The binder covered a patch of heat shock protein 70 from Panagrolaimus sp. ES5 where short strands met exposed loops. Hydrophobic and aromatic side chains lay there among acidic groups and a lysine-bearing loop.

The target, possibly one domain of the full protein: ANGAAILAAHLSKSFDTSIQNIRLLDVIPRSLGTDLYQSKKDKNGYYNIVAKRNTSFPFELKSECTTLYANQDEMEFVVYEGDEEEVTKNKKLGNFTLMNILPGRQGIPKIEINFRVDENAILTVSAVDKRNGSSESLQIVSDKGRLTDAEIIQMSREIQSYPEEIVID

The starting 74-residue minibinder: SAEIEELAAEDGYIPETYEEFLAYMLAEEEIPDPENPTPEEREARRRPSIPFDPEDPENNRRLFERFRRRRARQ

This is the structural model for those sequences.
Amino acid sequence: ANGAAILAAHLSKSFDTSIQNIRLLDVIPRSLGTDLYQSKKDKNGYYNIVAKRNTSFPFELKSECTTLYANQDEMEFVVYEGDEEEVTKNKKLGNFTLMNILPGRQGIPKIEINFRVDENAILTVSAVDKRNGSSESLQIVSDKGRLTDAEIIQMSREIQSYPEEIVID
Amino acid sequence: SAEIEELAAEDGYIPETYEEFLAYMLAEEEIPDPENPTPEEREARRRPSIPFDPEDPENNRRLFERFRRRRARQ
């Protein structure tokens, strides 16, 4: 779009639907989160949504977690996208491992989880041990080539007949 | 507390009280051969926990209420 045309519409105070739609399209379409465990016995974690669907980006949102075992010194984070209550029904975007967590009793480490989506829709998920500053991160870049028109049409038909999670590169 | 620990070990256990919630969170897990853990046992020791804080009971009560509400919806 012509930058001058967009500015002119804004200054006139008449609301151009196209301008409003551009701003509304700068949202994450599905929630983003990680799994967190309540018990050593749980097979699957609780879906910890950090960024709710339709959040406007850019954003930076935080969550907290801790160790499940005494003297646990590393932690694997699995990043999910979706809005299913059961975590494993959501799309796995990737994983990373935070190393060198300072040992302690279960629950003493304080780990900060950060979900950042910048203006280019690039997601960075990071984790930091707040006691010693150890950190690790994962950057997830959406495929700008996006699914082809044929793949998009196929997914729409499948959703109408058999709702399925959408796969993201 | 032995009875609570036994209940917490059951699949699908849903704590009804704060004390049961704590017992469930803190339940010990025995590894039959700790020098040769299975891949699943190794993976489990790398999992992140909900933000329980053994030094902050009010935080832990809020966690209990949050998970209690979630289960009530299911």

Nothing here was measured: the structures were modelled, and each outcome came from comparing those predictions. Every step made swaps in the binder and was judged against the best design so far, the incumbent.

## Step 1: positions 45, 48 and 49

Arg45→Lys, Pro48→Arg and Ser49→Glu were predicted to diminish binding sharply. The binder's loop residue Pro48 had nestled against target Leu36, Cys65, Met75 and Phe77, with Ser49 beside target Thr66 and Leu68, and Arg45 on target Tyr69. The variant could not be placed reliably, though long, charged side chains plausibly suited that greasy site poorly.

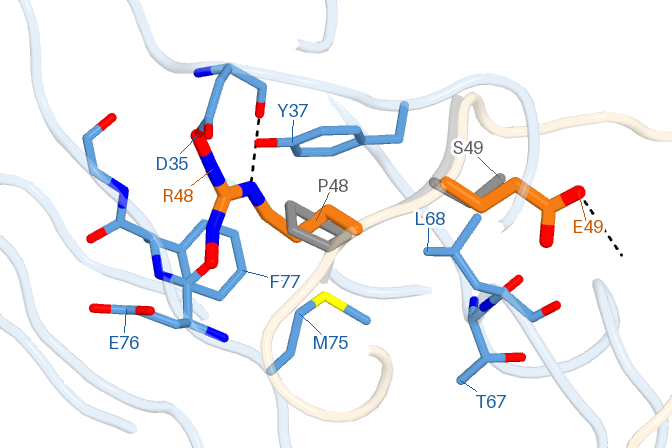
Pro48→Arg and Ser49→Glu near target Tyr37, Leu68, Met75 and Phe77, with old side chains gray, new ones orange and target residues blue. Dashes in these pictures mark polar contacts in a single prediction; the description keeps to bonds found in a majority of the models.

## Step 2: positions 27, 66 and 67

Predicted binding fell with Ala27→Glu, Arg66→Ser and Phe67→Arg. In helix 4, Phe67 had leaned on target Tyr46, a pairing of rings that arginine did not replace, and Ser66 only grazed the target. Position 27 lost its backbone hydrogen bond to target Lys40 as the binder shifted.

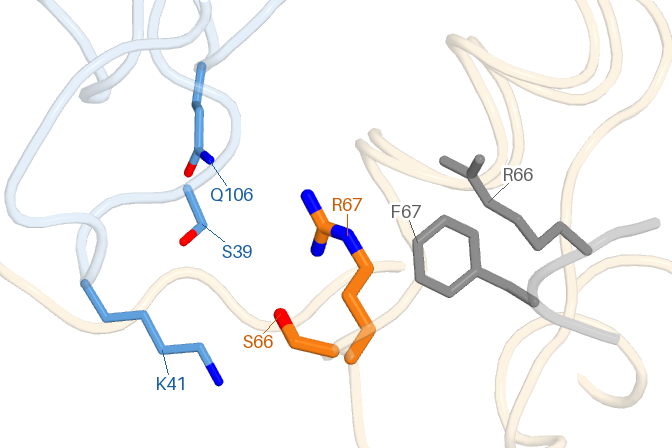
Phe67→Arg and Arg66→Ser with target Ser39, Lys41 and Gln106, the old binder overlaid on the new pose.

## Step 3: positions 21 and 49

Phe21→Tyr with Ser49→Ala was expected to diminish binding. Phe21, in helix 2, had rested on target Gln38, which tyrosine only brushed. Ala49 kept the backbone bond to target Thr66 but lacked serine's hydroxyl, which had bonded to the backbone of target Tyr37. Either loss could have mattered.

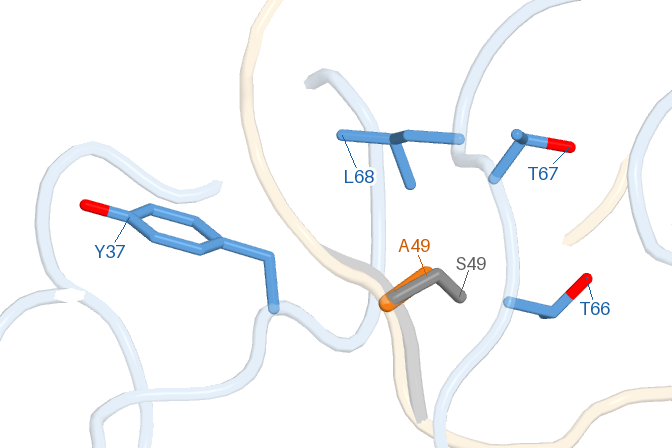
Ser49→Ala beside target Tyr37, Thr66, Thr67 and Leu68.

## Step 4: positions 46, 52 and 67

Arg46→Trp, Phe52→Asn and Phe67→Val brought a steep drop in predicted binding, and no dependable placement emerged. Arg46, in helix 3, had formed salt bridges with target Glu74 and Glu76, which neutral tryptophan could not supply. Phe67's ring went too, while Phe52 had been marginal at the interface.

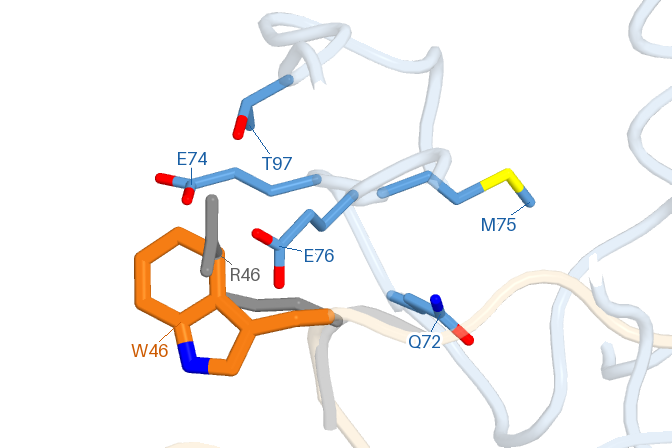
Arg46→Trp near target Glu74, Glu76 and Thr97.

## Step 5: positions 44, 46 and 52

Ala44→Glu, Arg46→Glu and Phe52→Leu were predicted to diminish binding greatly. The binder's position was again uncertain. Ala44 and Phe52 had only skimmed the target, so the likeliest cause was losing Arg46 and putting a negative charge where target Glu74 and Glu76 would repel it.

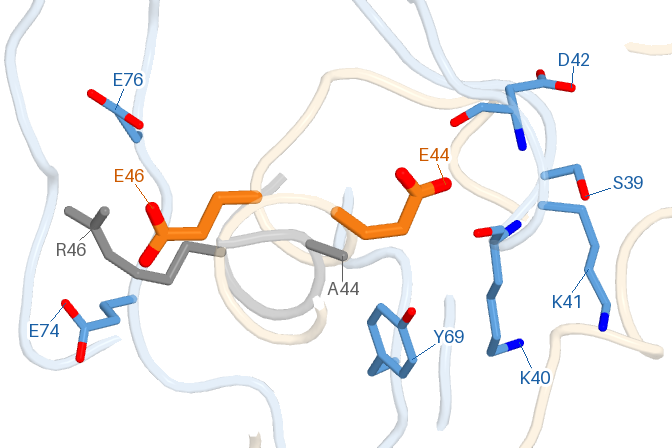
Arg46→Glu and Ala44→Glu near target Tyr69, Glu74 and Glu76, the variant overlaid on the earlier pose.

## Step 6: positions 48 and 50

With Pro48→Gly and Ile50→Val, modelled binding weakened greatly. Gly48 retained the backbone bond to target Tyr37 but left proline's hydrophobic site empty. Val50 still met target Gln38 and Tyr46, but lost its own backbone bond to Tyr37, and the binder moved. A less rigid, less snug loop was a plausible cause.

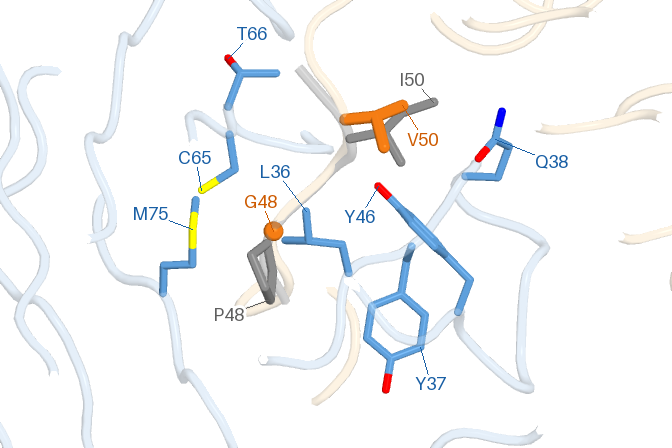
Pro48→Gly and Ile50→Val among target Leu36, Tyr37, Tyr46, Cys65 and Met75.

## Step 7: positions 26 and 47

Leu26→Asp and Arg47→Asn were predicted to diminish binding. The binder's Arg47 had stretched across target Tyr37 and Leu68 and bonded to the backbone of target Asp42. Asparagine stayed on Tyr37 but lost the other two, presumably for lack of reach. Position 26 gave up only a faint contact.

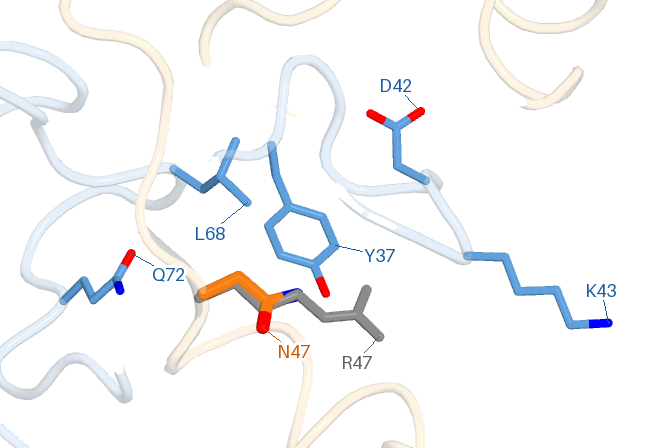
Arg47→Asn near target Tyr37, Asp42, Leu68 and Gln72.

## Step 8: positions 43, 53 and 55

A large loss of binding was predicted for Glu43→Phe, Asp53→Glu and Glu55→Asp. The binder's Glu43 had sat unfavorably near target Glu76, while Asp53 and Glu55 had paired with target Lys110 and Arg105. Both loop swaps preserved charge but altered reach. Without a trustworthy pose, the cause remained unclear.

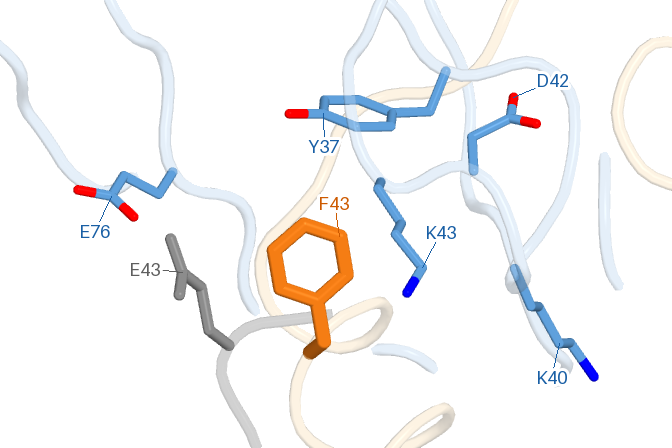
Glu43→Phe near target Tyr37, Lys40, Lys43 and Glu76.

## Step 9: positions 48, 49 and 50

Pro48→Gly, Ser49→Ala and Ile50→Ser were expected to diminish binding severely. The loop's backbone bonds to target Tyr37 and Thr66 survived, and Ser50 bonded to target Gln38 and Tyr46. The hydrophobic packing of proline and isoleucine vanished, however, suggesting that hydrogen bonds could not substitute for filling this surface.

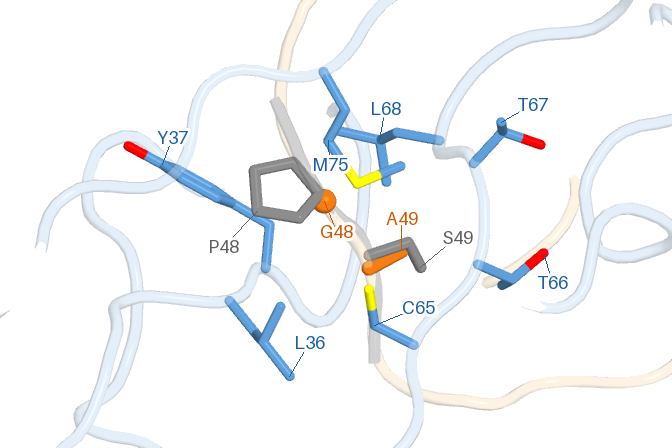
Ser49→Ala and Pro48→Gly beside target Leu36, Tyr37, Cys65, Thr66 and Met75.

## Step 10: positions 22, 29 and 49

Leu22→Val, Glu29→Ala and Ser49→Ala were predicted to boost binding, and this design became the incumbent. Position 22 made no lasting contact, Ala29 gave up glutamate's bond to target Tyr69, and Ala49 still sat against target Thr66 and Leu68.

The gain may have come from the binder resettling: its Glu28 now bonded to target Ser39, and the backbones of its Ala8 and Glu10 to target Lys41. Ser49→Ala had also appeared in weaker designs, so it could not be credited alone.

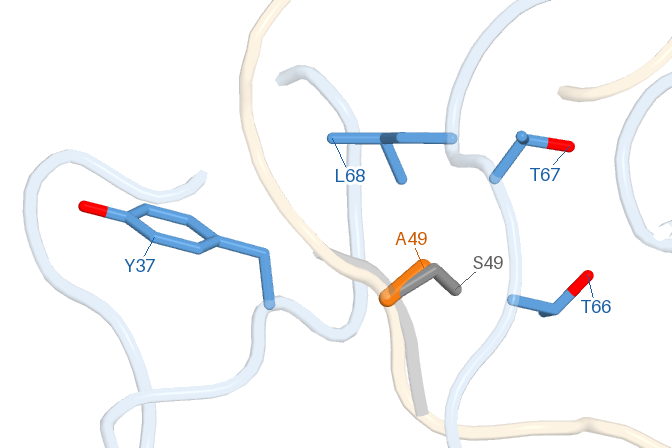
Ser49→Ala with target Tyr37, Thr66, Thr67 and Leu68.

## Step 11: positions 63, 67 and 70

Against the new incumbent, Leu63→Met, Phe67→Ala and Arg70→Lys cut predicted binding sharply. Arg70, in helix 4, had lain on target Tyr46, bonded to the backbone of target Asn44 and Gly45, and paired with target Glu86. Lysine traded these for a bond to the backbone of target Tyr47, hinting that arginine's flat, branched tip mattered beyond its charge. Ala67 packed on target Gln38 and Tyr46, while Met63 made only glancing contacts.

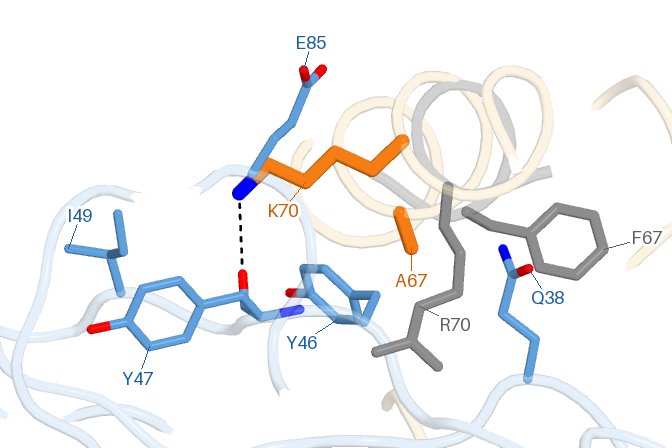
Arg70→Lys and Phe67→Ala near target Gln38, Tyr46, Tyr47 and Glu85, the old binder overlaid on the new pose.

## Step 12: positions 10 and 28

Glu10→Arg and Glu28→Arg were predicted to diminish binding heavily. The binder's Glu28 had gripped target Ser39 and Lys40, and Glu10's backbone had held target Lys41. Both arginines barely reached the target, perhaps because its lysine-rich loop repelled positive charge.

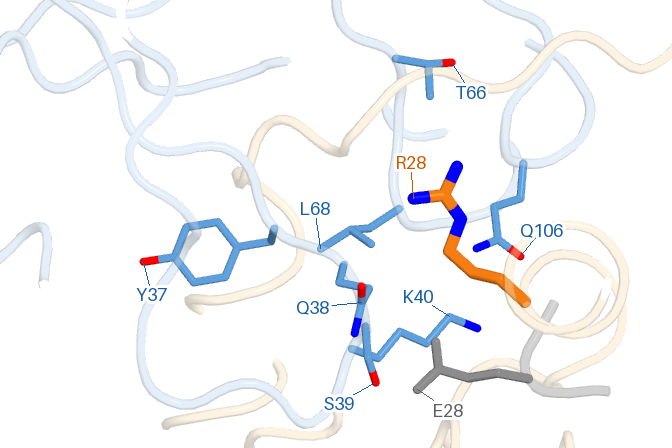
Glu28→Arg near target Gln38, Ser39 and Lys40.

## Step 13: positions 43, 45 and 63

Computed binding fell far with Glu43→Ala, Arg45→Met and Leu63→Gln. Ala43 removed the repulsion with target Glu76, and Gln63 lost only a light touch. Met45 stayed on target Tyr69 but dropped the bonds to target Ala70 and Gln72. The binder's Glu28 also loosened on target Lys40, so the damage may have been spread out.

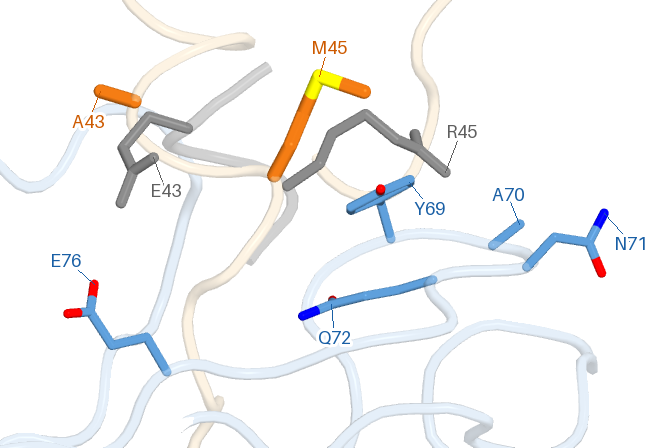
Arg45→Met and Glu43→Ala near target Tyr69, Ala70, Gln72 and Glu76.

## Step 14: positions 28 and 49

Glu28→Leu and Ala49→Gly were expected to diminish binding. Leu28 touched target Ser39 but made none of glutamate's hydrogen bonds. Gly49 kept its backbone bond to target Thr66 but, lacking a methyl group, no longer packed against Thr66 or Leu68. Both losses probably contributed.

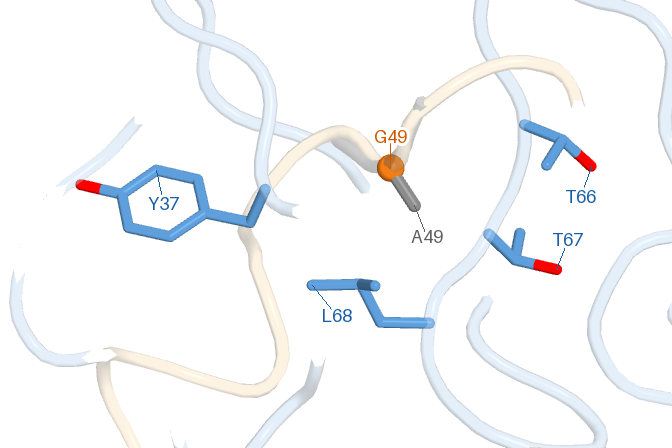
Ala49→Gly beside target Tyr37, Thr66, Thr67 and Leu68.

## Step 15: positions 28 and 45

For Glu28→Lys and Arg45→Phe, the forecast was much weaker binding, with no reliable pose. Lysine reversed the charge that had faced target Lys40, and phenylalanine could not reproduce arginine's bond to the backbone of target Ala70. Their separate effects were unknown.

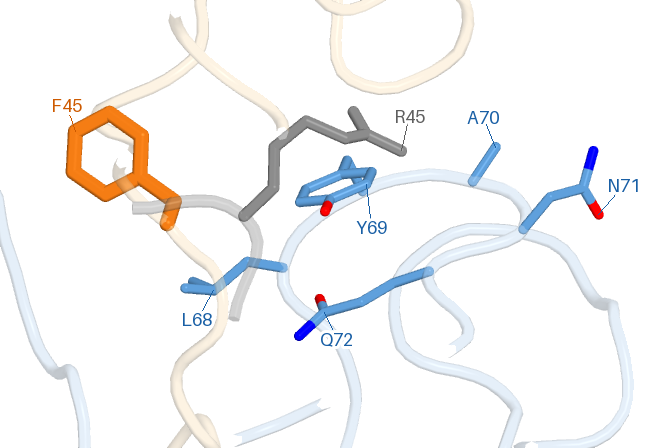
Arg45→Phe near target Tyr69, Ala70 and Gln72.

## Step 16: positions 11 and 25

Asp11→Pro and Met25→Arg were predicted to boost binding, and both were carried forward. Arg25, in helix 2, kept methionine's packing on target Gln38 and added a hydrogen bond to its backbone, a plausible source of the gain. Pro11, like aspartate, only brushed target Lys41, but may have stiffened its own loop. The binder's Asp33 also paired with target Lys40, although that had happened in weaker designs too.

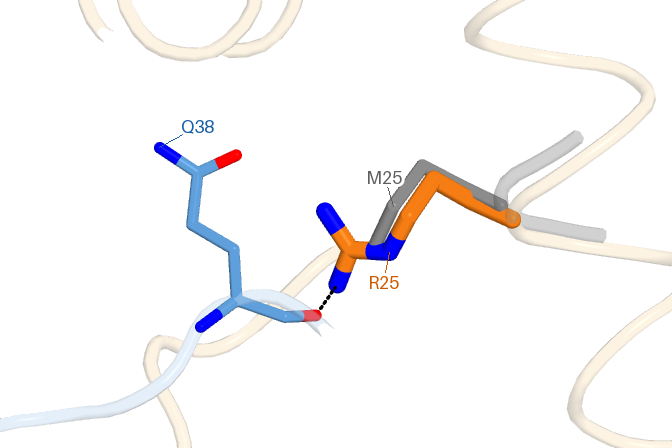
Met25→Arg beside target Gln38.

## Step 17: positions 7, 30 and 66

Leu7→His, Glu30→Gln and Arg66→His were predicted to diminish binding drastically, leaving the incumbent in place. Neutral Gln30 lost the salt bridge to target Arg105, and the shorter His66 lost arginine's hold on target Tyr46 and Tyr47. Leu7 had scarcely made contact, but the binder shifted and the neighboring bonds to target Lys41 broke.

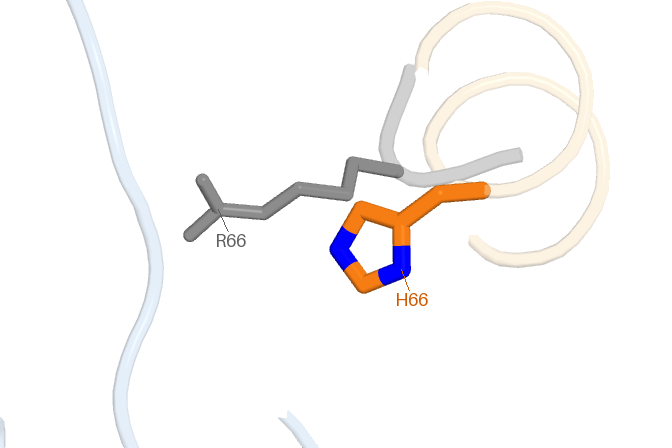
Arg66→His, with the old binder overlaid on the new pose and no target residue close enough to draw.

## The resulting design

The design from step 16 was the best overall, carrying Asp11→Pro, Leu22→Val, Met25→Arg, Glu29→Ala and Ser49→Ala. It was predicted to bind far better than the start, with a confidently modelled interface.

Its sequence: SAEIEELAAEPGYIPETYEEFVAYRLAEAEIPDPENPTPEEREARRRPAIPFDPEDPENNRRLFERFRRRRARQ

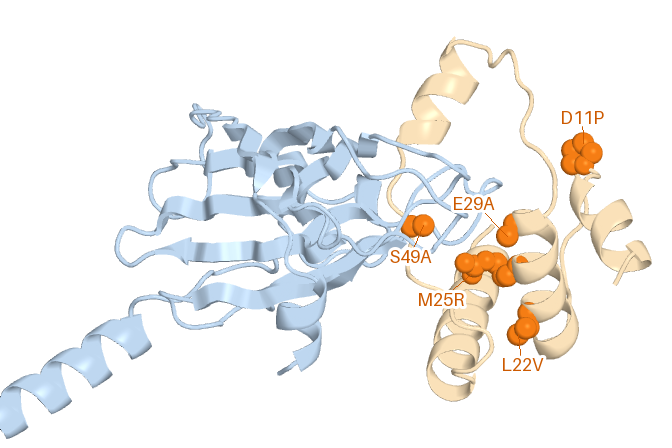
The whole final complex, with the target pale blue, the binder pale orange and side chains that differ from the start as orange spheres.

Because swaps always came in groups, preferences at single positions remained inferences. At the center, the predictions favored a binder loop bonded through its backbone to target Tyr37 and Thr66. Pro48 filled the hydrophobic site, with a small side chain at 49 and hydrophobic Ile50 beside it.

Around that loop, they favored arginines: at 46 facing target Glu74 and Glu76, at 45 and 47 along target Tyr69 and Tyr37, and at 66 and 70 on target Tyr46. On helix 2, they favored Arg25 against target Gln38, Glu28 against target Ser39 and Lys40, and Glu30 opposite target Arg105.

The predictions argued against glycine or long, charged side chains at 48 and 49, shortening or neutralizing the contacting arginines, a negative charge at 46, and positive charges facing the target's Lys40 and Lys41.